# Side-chain changes in a nanobody designed against a helix-turn-helix protein

Target, a helix-turn-helix protein from Paenibacillaceae: MASYIRGKCLLQPVLNLIGMKQAELARRTGYSARMISHYATNTKLMSPEAMYSITSIIQMYMPNFRMEHLYEWEWEQ

Starting nanobody, numbered sequentially along the chain: QVQLVESGGGLVQPGGSLRLSCAASGFTLSKFENTWVRQAPGKGPEWIADIGTNGKIYRDDSTKGRFTISRDNAKNTLYLQMTSLKPEDTALYYCTAREDSGDDSDDGLYYRGPGTQVTVSS

Predicted starting complex, target first:
Amino acid sequence: MASYIRGKCLLQPVLNLIGMKQAELARRTGYSARMISHYATNTKLMSPEAMYSITSIIQMYMPNFRMEHLYEWEWEQ
Amino acid sequence: QVQLVESGGGLVQPGGSLRLSCAASGFTLSKFENTWVRQAPGKGPEWIADIGTNGKIYRDDSTKGRFTISRDNAKNTLYLQMTSLKPEDTALYYCTAREDSGDDSDDGLYYRGPGTQVTVSS
Repeated sequence: MASYIRGKCLLQPVLNLIGMKQAELARRTGYSARMISHYATNTKLMSPEAMYSITSIIQMYMPNFRMEHLYEWEWEQ
Repeated sequence: QVQLVESGGGLVQPGGSLRLSCAASGFTLSKFENTWVRQAPGKGPEWIADIGTNGKIYRDDSTKGRFTISRDNAKNTLYLQMTSLKPEDTALYYCTAREDSGDDSDDGLYYRGPGTQVTVSS
């Protein structure tokens, strides 16, 4: 069955752009630094709740940032 | 040459067990954070477990009671013991080794193996 799926995670490039370390993102969101690292390396997909929380922090620096900008999206068959 | 090579996958019936191995060459595995990850076709990556340089183990709750990560430092090999296998465990299983400072993943060494296929079907 074909569908769009999340591909490459863009969290680390975005954090680099706004000058934020993973540890600070972890503090602000309440996720562990280990889990933030797994998101950034695409070791684990973010839950919808995690995407929302992380987006909310990024929007403080990039007000037009949208939740779907955390990932590249790929057509998968 | 730096390499991670997984083995031990295959076809197994529901309820069965498998032990996966991830052999490292060209570097010392225990100096890195080691991770097992799986990915089924059409799905995102699914984190299973980590074992750190100090031997601390972290596991995802969904497989915590059935899957166990371990490392044999003398053999430079990471293991995943899987029990009570289900069809939904069907995936490509691969290991990673990451030098992680906690701040900036772009600067850390990172190695990933090609994976070993596990298929759970009757």

All structures, gains, losses and neutral effects described here were computed, not measured.

1. D50->E, in the nanobody's CDR2, ranked far worse than the starting design, which remained the parent sequence. D50 had formed a salt bridge with target R34 and a hydrogen bond to target H38, a helical turn apart. The mutant could not be placed on the target with confidence. Glutamate keeps the charge but adds a methylene, so its carboxylate probably reached too far to serve both partners.

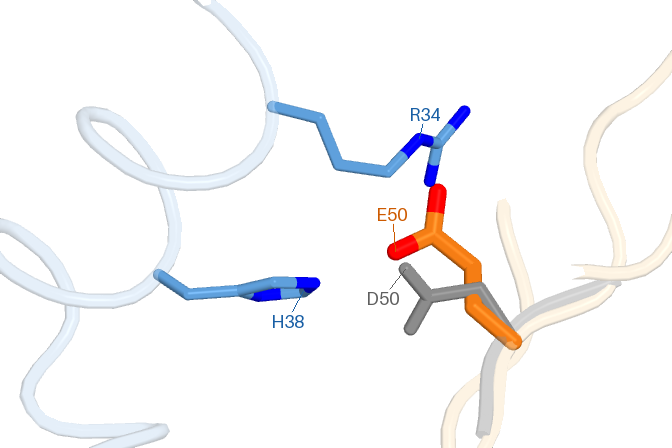
D50->E laid onto the parent pose, with the old side chain in gray, the new one in orange and target R34 and H38 in blue. Each close-up shows one of several predicted models, with close polar atoms joined by dashes; only those that persist from model to model count as bonds in the text.

2. T35->S, in CDR1, was predicted to be harmful and was not kept. T35 had only grazed target H38 and T43, yet the serine mutant had no reliable binding position. Such light contacts did not explain the loss, although the missing methyl group may have supported neighbouring binder side chains.

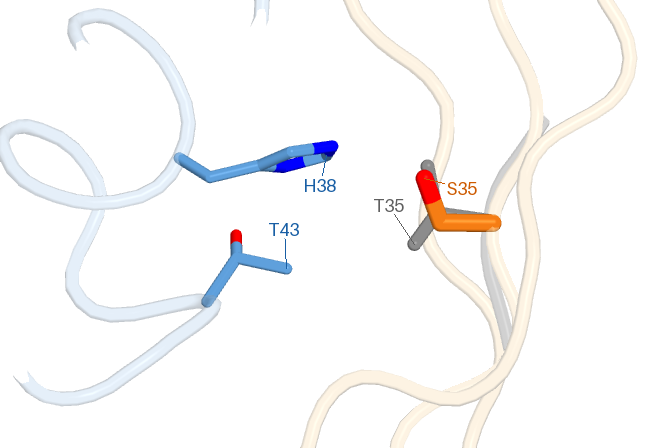
T35->S beside target H38 and T43.

3. With Y58->Q, in CDR2, the modelled interaction got weaker, and the parent sequence stayed. The tyrosine had rested against target R34, whereas the glutamine mutant's placement was uncertain. An aromatic ring offers arginine a broad, flat surface, which a flexible amide presumably could not replace.

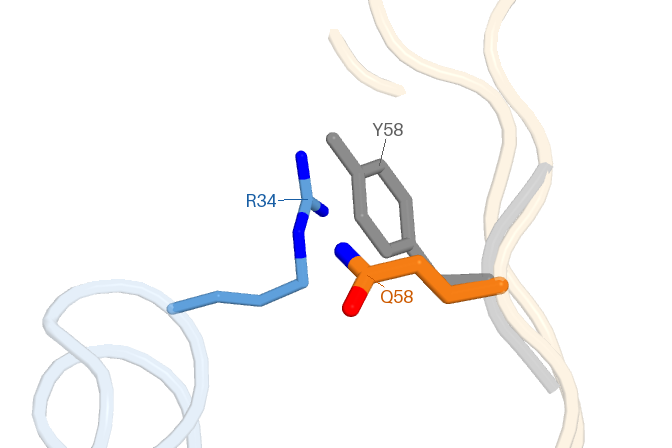
Y58->Q laid onto the parent pose, with target R34.

4. E33->D, in CDR1, ranked better and entered the parent sequence. Both glutamate and aspartate formed a salt bridge with target R34, so the type of contact did not account for the gain. The shorter side chain may have held its charge in place with less freedom to lose on binding.

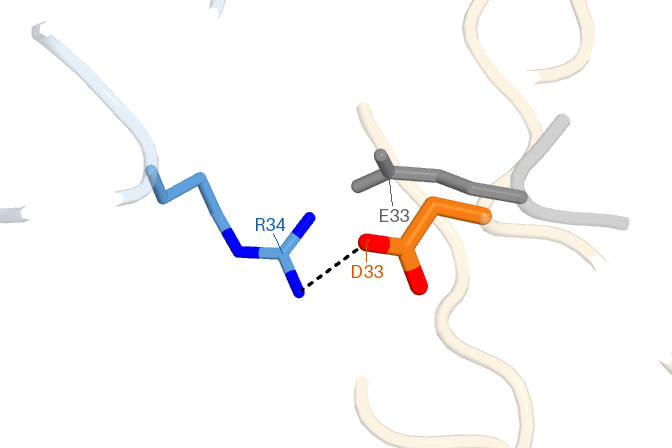
E33->D beside target R34.

5. The modelled interface deteriorated sharply with D50->Y, and the change was discarded. In the parent sequence, D50 lay against target R34, paired with its charge and hydrogen-bonded to target H38. The mutant gave no dependable complex. Tyrosine removed the charge and probably crowded a space suited to a small residue.

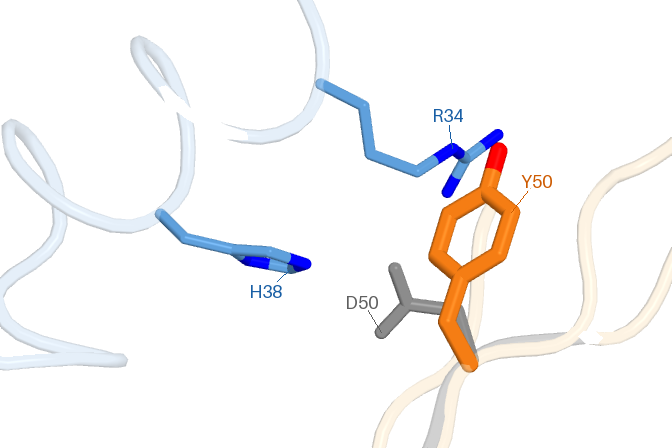
D50->Y laid onto the parent pose, with target R34 and H38.

6. D50->I was predicted to be very harmful, so aspartate stayed. No convincing arrangement of the two proteins emerged. Isoleucine is closer to aspartate in size than tyrosine is, but its hydrocarbon side chain can neither form a salt bridge with target R34 nor hydrogen-bond to target H38. This suggested that polar chemistry mattered here as well as size.

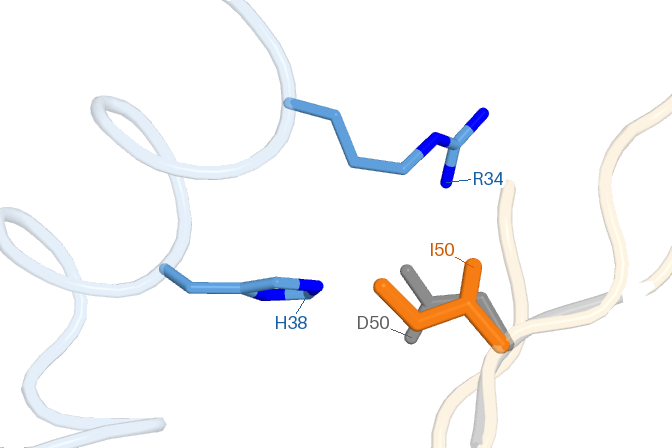
D50->I laid onto the parent pose, with target R34 and H38.

7. Y58->N ranked far below the parent sequence and was dropped. The ring that had met target R34 was gone, and the mutant's position on the target was unresolved. Asparagine carries the same amide as glutamine on a shorter stem, and likely offered the arginine even less surface.

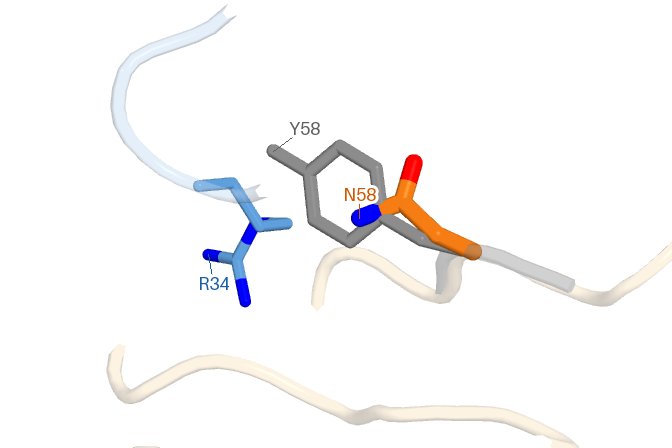
Y58->N laid onto the parent pose, with target R34.

8. Y58->E made the modelled interaction much weaker, leaving the parent sequence unchanged. In principle, glutamate could have replaced the tyrosine's contact with a salt bridge to target R34, but no trustworthy complex was obtained. With binder D33 and D50 already pairing with that arginine, a further acid was probably worth less than a ring.

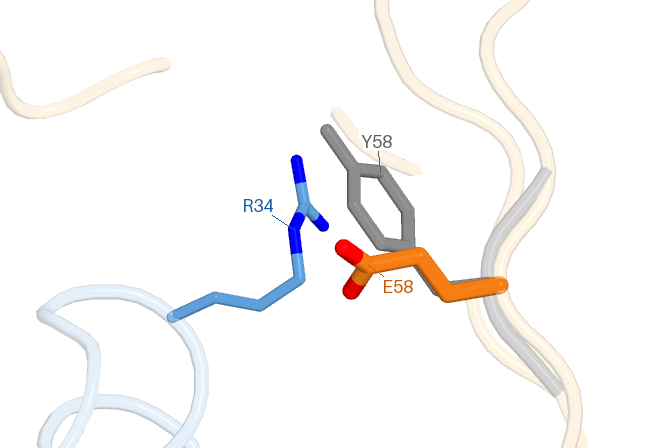
Y58->E laid onto the parent pose, with target R34.

9. With Y110->F, in CDR3, the modelled interface improved, and the change joined D33 in the parent sequence. Both rings sat against target T41, so the hydroxyl was dispensable for that contact. Elsewhere in the loop, binder D103 lost its contact with target K21, while binder D106 settled against target K21 and Q22 and hydrogen-bonded to the Q22 backbone. The gain may have come from this rearrangement.

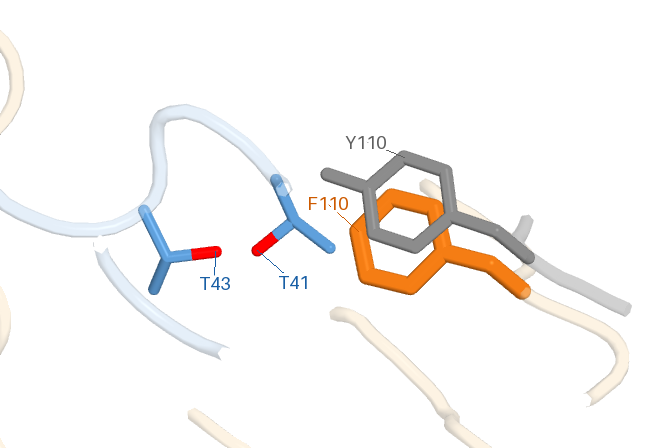
Y110->F beside target T41 and T43.

10. D106->T, also in CDR3, was predicted to be harmless but offered no advantage and was not carried forward. D106 had touched target K21 and Q22 and hydrogen-bonded to the Q22 backbone, whereas threonine made no lasting contact with the target. Those interactions therefore seemed to contribute little, which cast doubt on them as the source of the previous gain.

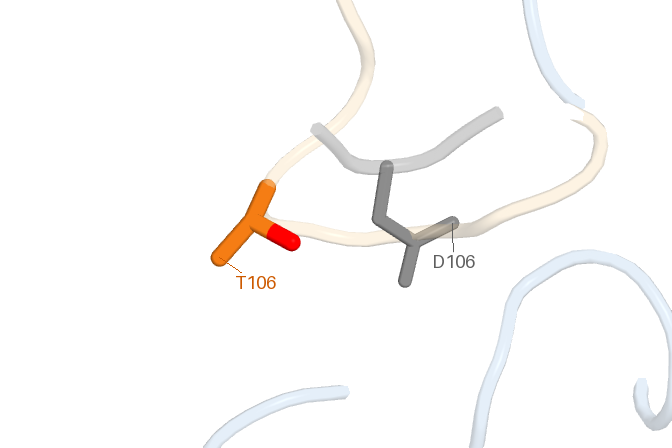
D106->T, with the parent binder laid onto the mutant's pose and no target residue near enough to be drawn.

11. D33->W ranked worse, and the parent sequence kept its aspartate. Tryptophan still leaned on target R34, but the salt bridge was lost. Nearby, binder T35 gained contact with target H38, and binder W47 lost contact with target T43. At this position, a large ring apparently could not make up for the missing negative charge.

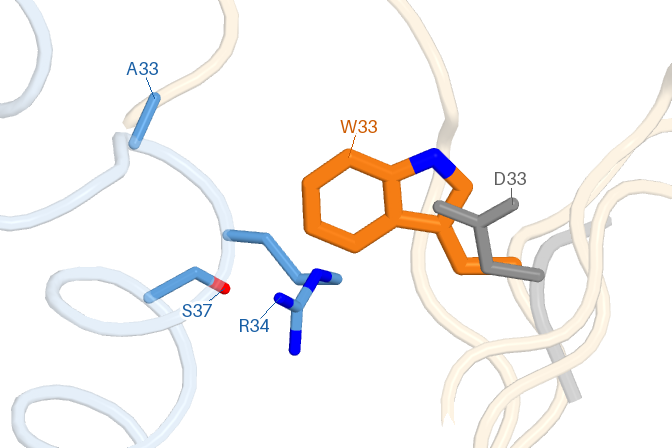
D33->W beside target A33, R34 and S37.

12. Y58->E, this time in the parent sequence carrying F110, was again predicted to be very harmful and was rejected. Without the tyrosine against target R34, the binder once more lacked a well-defined placement. The improvement in CDR3 evidently did not compensate for losing the ring in CDR2.

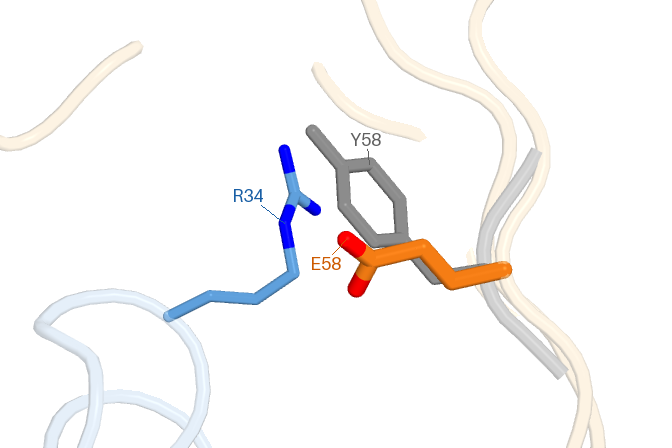
Y58->E laid onto the pose of the F110 parent, with target R34.

13. The modelled interaction got stronger with Y58->W, and this mutant became the parent sequence. Tryptophan lay against target R34, as tyrosine had, and acquired no new partner. Its larger, electron-rich ring may have covered the arginine more fully or made a better cation-pi interaction, a reading consistent with the losses for glutamine, asparagine and glutamate.

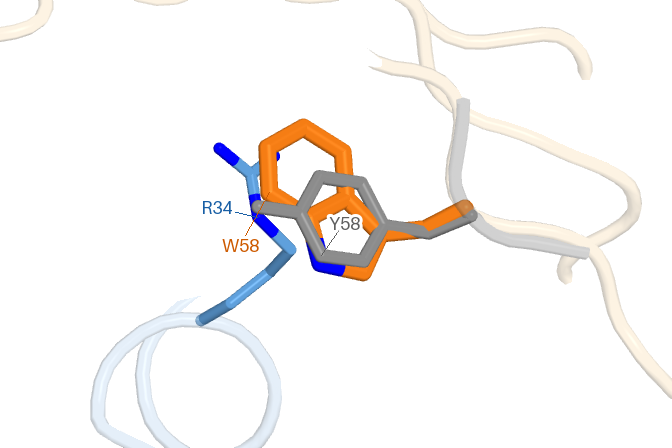
Y58->W beside target R34.

14. D50->M ranked far worse and was set aside. The change removed the carboxylate that had linked target R34 and H38, and the resulting complex was too uncertain to interpret. Methionine can bend to fit many spaces, but flexibility seemed no substitute for a short acidic side chain.

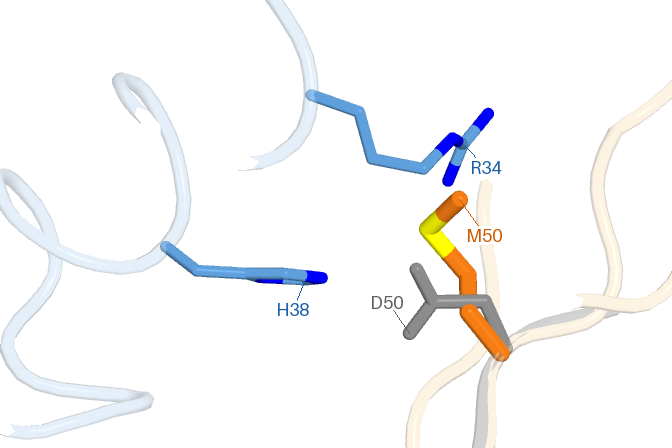
D50->M laid onto the parent pose, with target R34 and H38.

15. F110->D caused the modelled interface to deteriorate severely, so phenylalanine was retained. Its ring had rested on target T41, while the aspartate mutant could not be positioned reliably. Since both tyrosine and phenylalanine had made this contact, the site probably called for a broad, largely nonpolar surface that a small charged residue lacks.

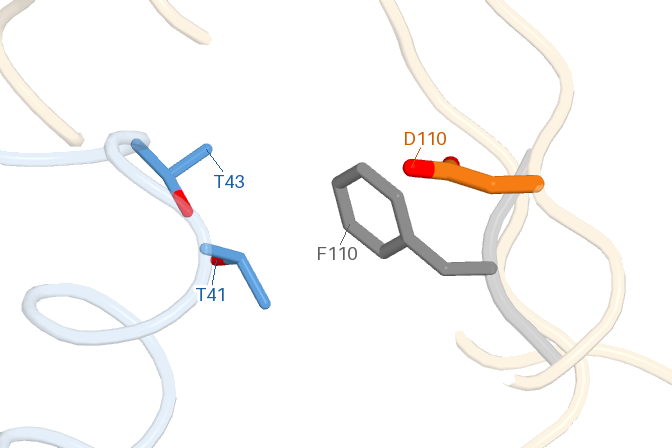
F110->D beside target T41 and T43.

16. W58->V greatly weakened the modelled interaction, and the parent sequence stood. With the indole no longer available to target R34, no credible binding arrangement was found. Valine is hydrophobic but short and branched, which suggested that the position needed the reach and flat face of an aromatic ring.

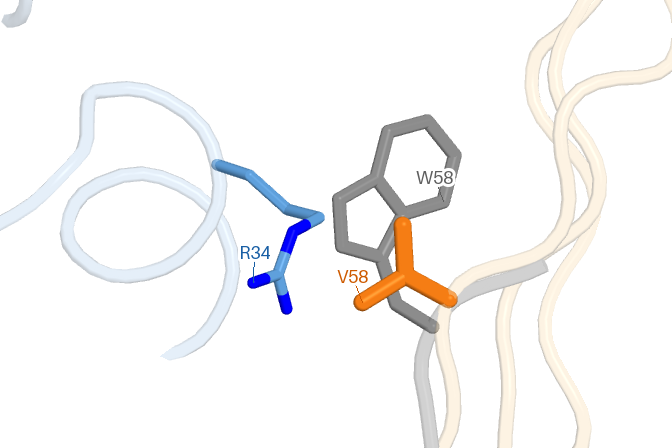
W58->V beside target R34.

The best design overall combined E33->D, Y58->W and Y110->F. It ranked far better than the starting design, and its interface was predicted with moderate confidence.

Final sequence: QVQLVESGGGLVQPGGSLRLSCAASGFTLSKFDNTWVRQAPGKGPEWIADIGTNGKIWRDDSTKGRFTISRDNAKNTLYLQMTSLKPEDTALYYCTAREDSGDDSDDGLFYRGPGTQVTVSS

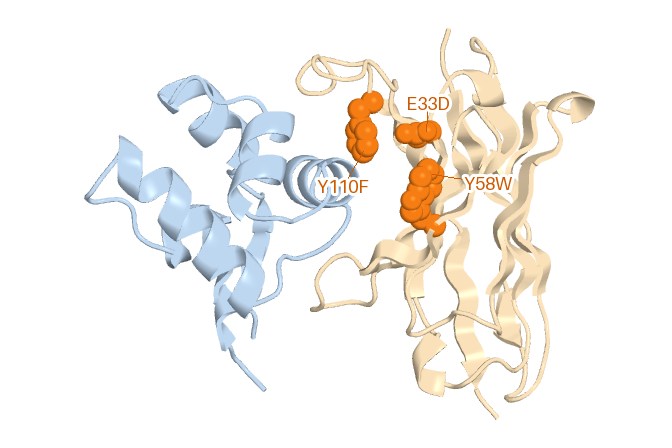
The whole final complex, with the target in pale blue, the binder in pale orange and the side chains that differ from the start as orange spheres.

Above all, the predictions favored a binder that surrounded target R34 with short acids and an aromatic ring. Binder position 50 was best as aspartate, which also reached target H38; every replacement tried, even glutamate, ranked far worse. Position 33 favored aspartate over both glutamate and tryptophan. Position 58 favored tryptophan, followed by tyrosine. Away from this cluster, position 110 did best with phenylalanine against target T41, and position 35 preferred threonine to serine, while D106 could become threonine at little predicted cost.

The final model also relied on the nanobody's framework. Binder V37, P45 and W47 together covered the target loop from N42 to L45, W47 hydrogen-bonded to target H38, D60 formed a salt bridge with target K44, and R112 hydrogen-bonded to the backbone of target T41. In CDR3, binder R98 hydrogen-bonded to target S37 while lying near the like charge of target R34. These binder positions were never varied, so their preferences remained untested.

The changes to avoid, according to the predictions, were lengthening or neutralizing the aspartates at binder positions 33 and 50, and giving up the aromatic rings at 58 and 110.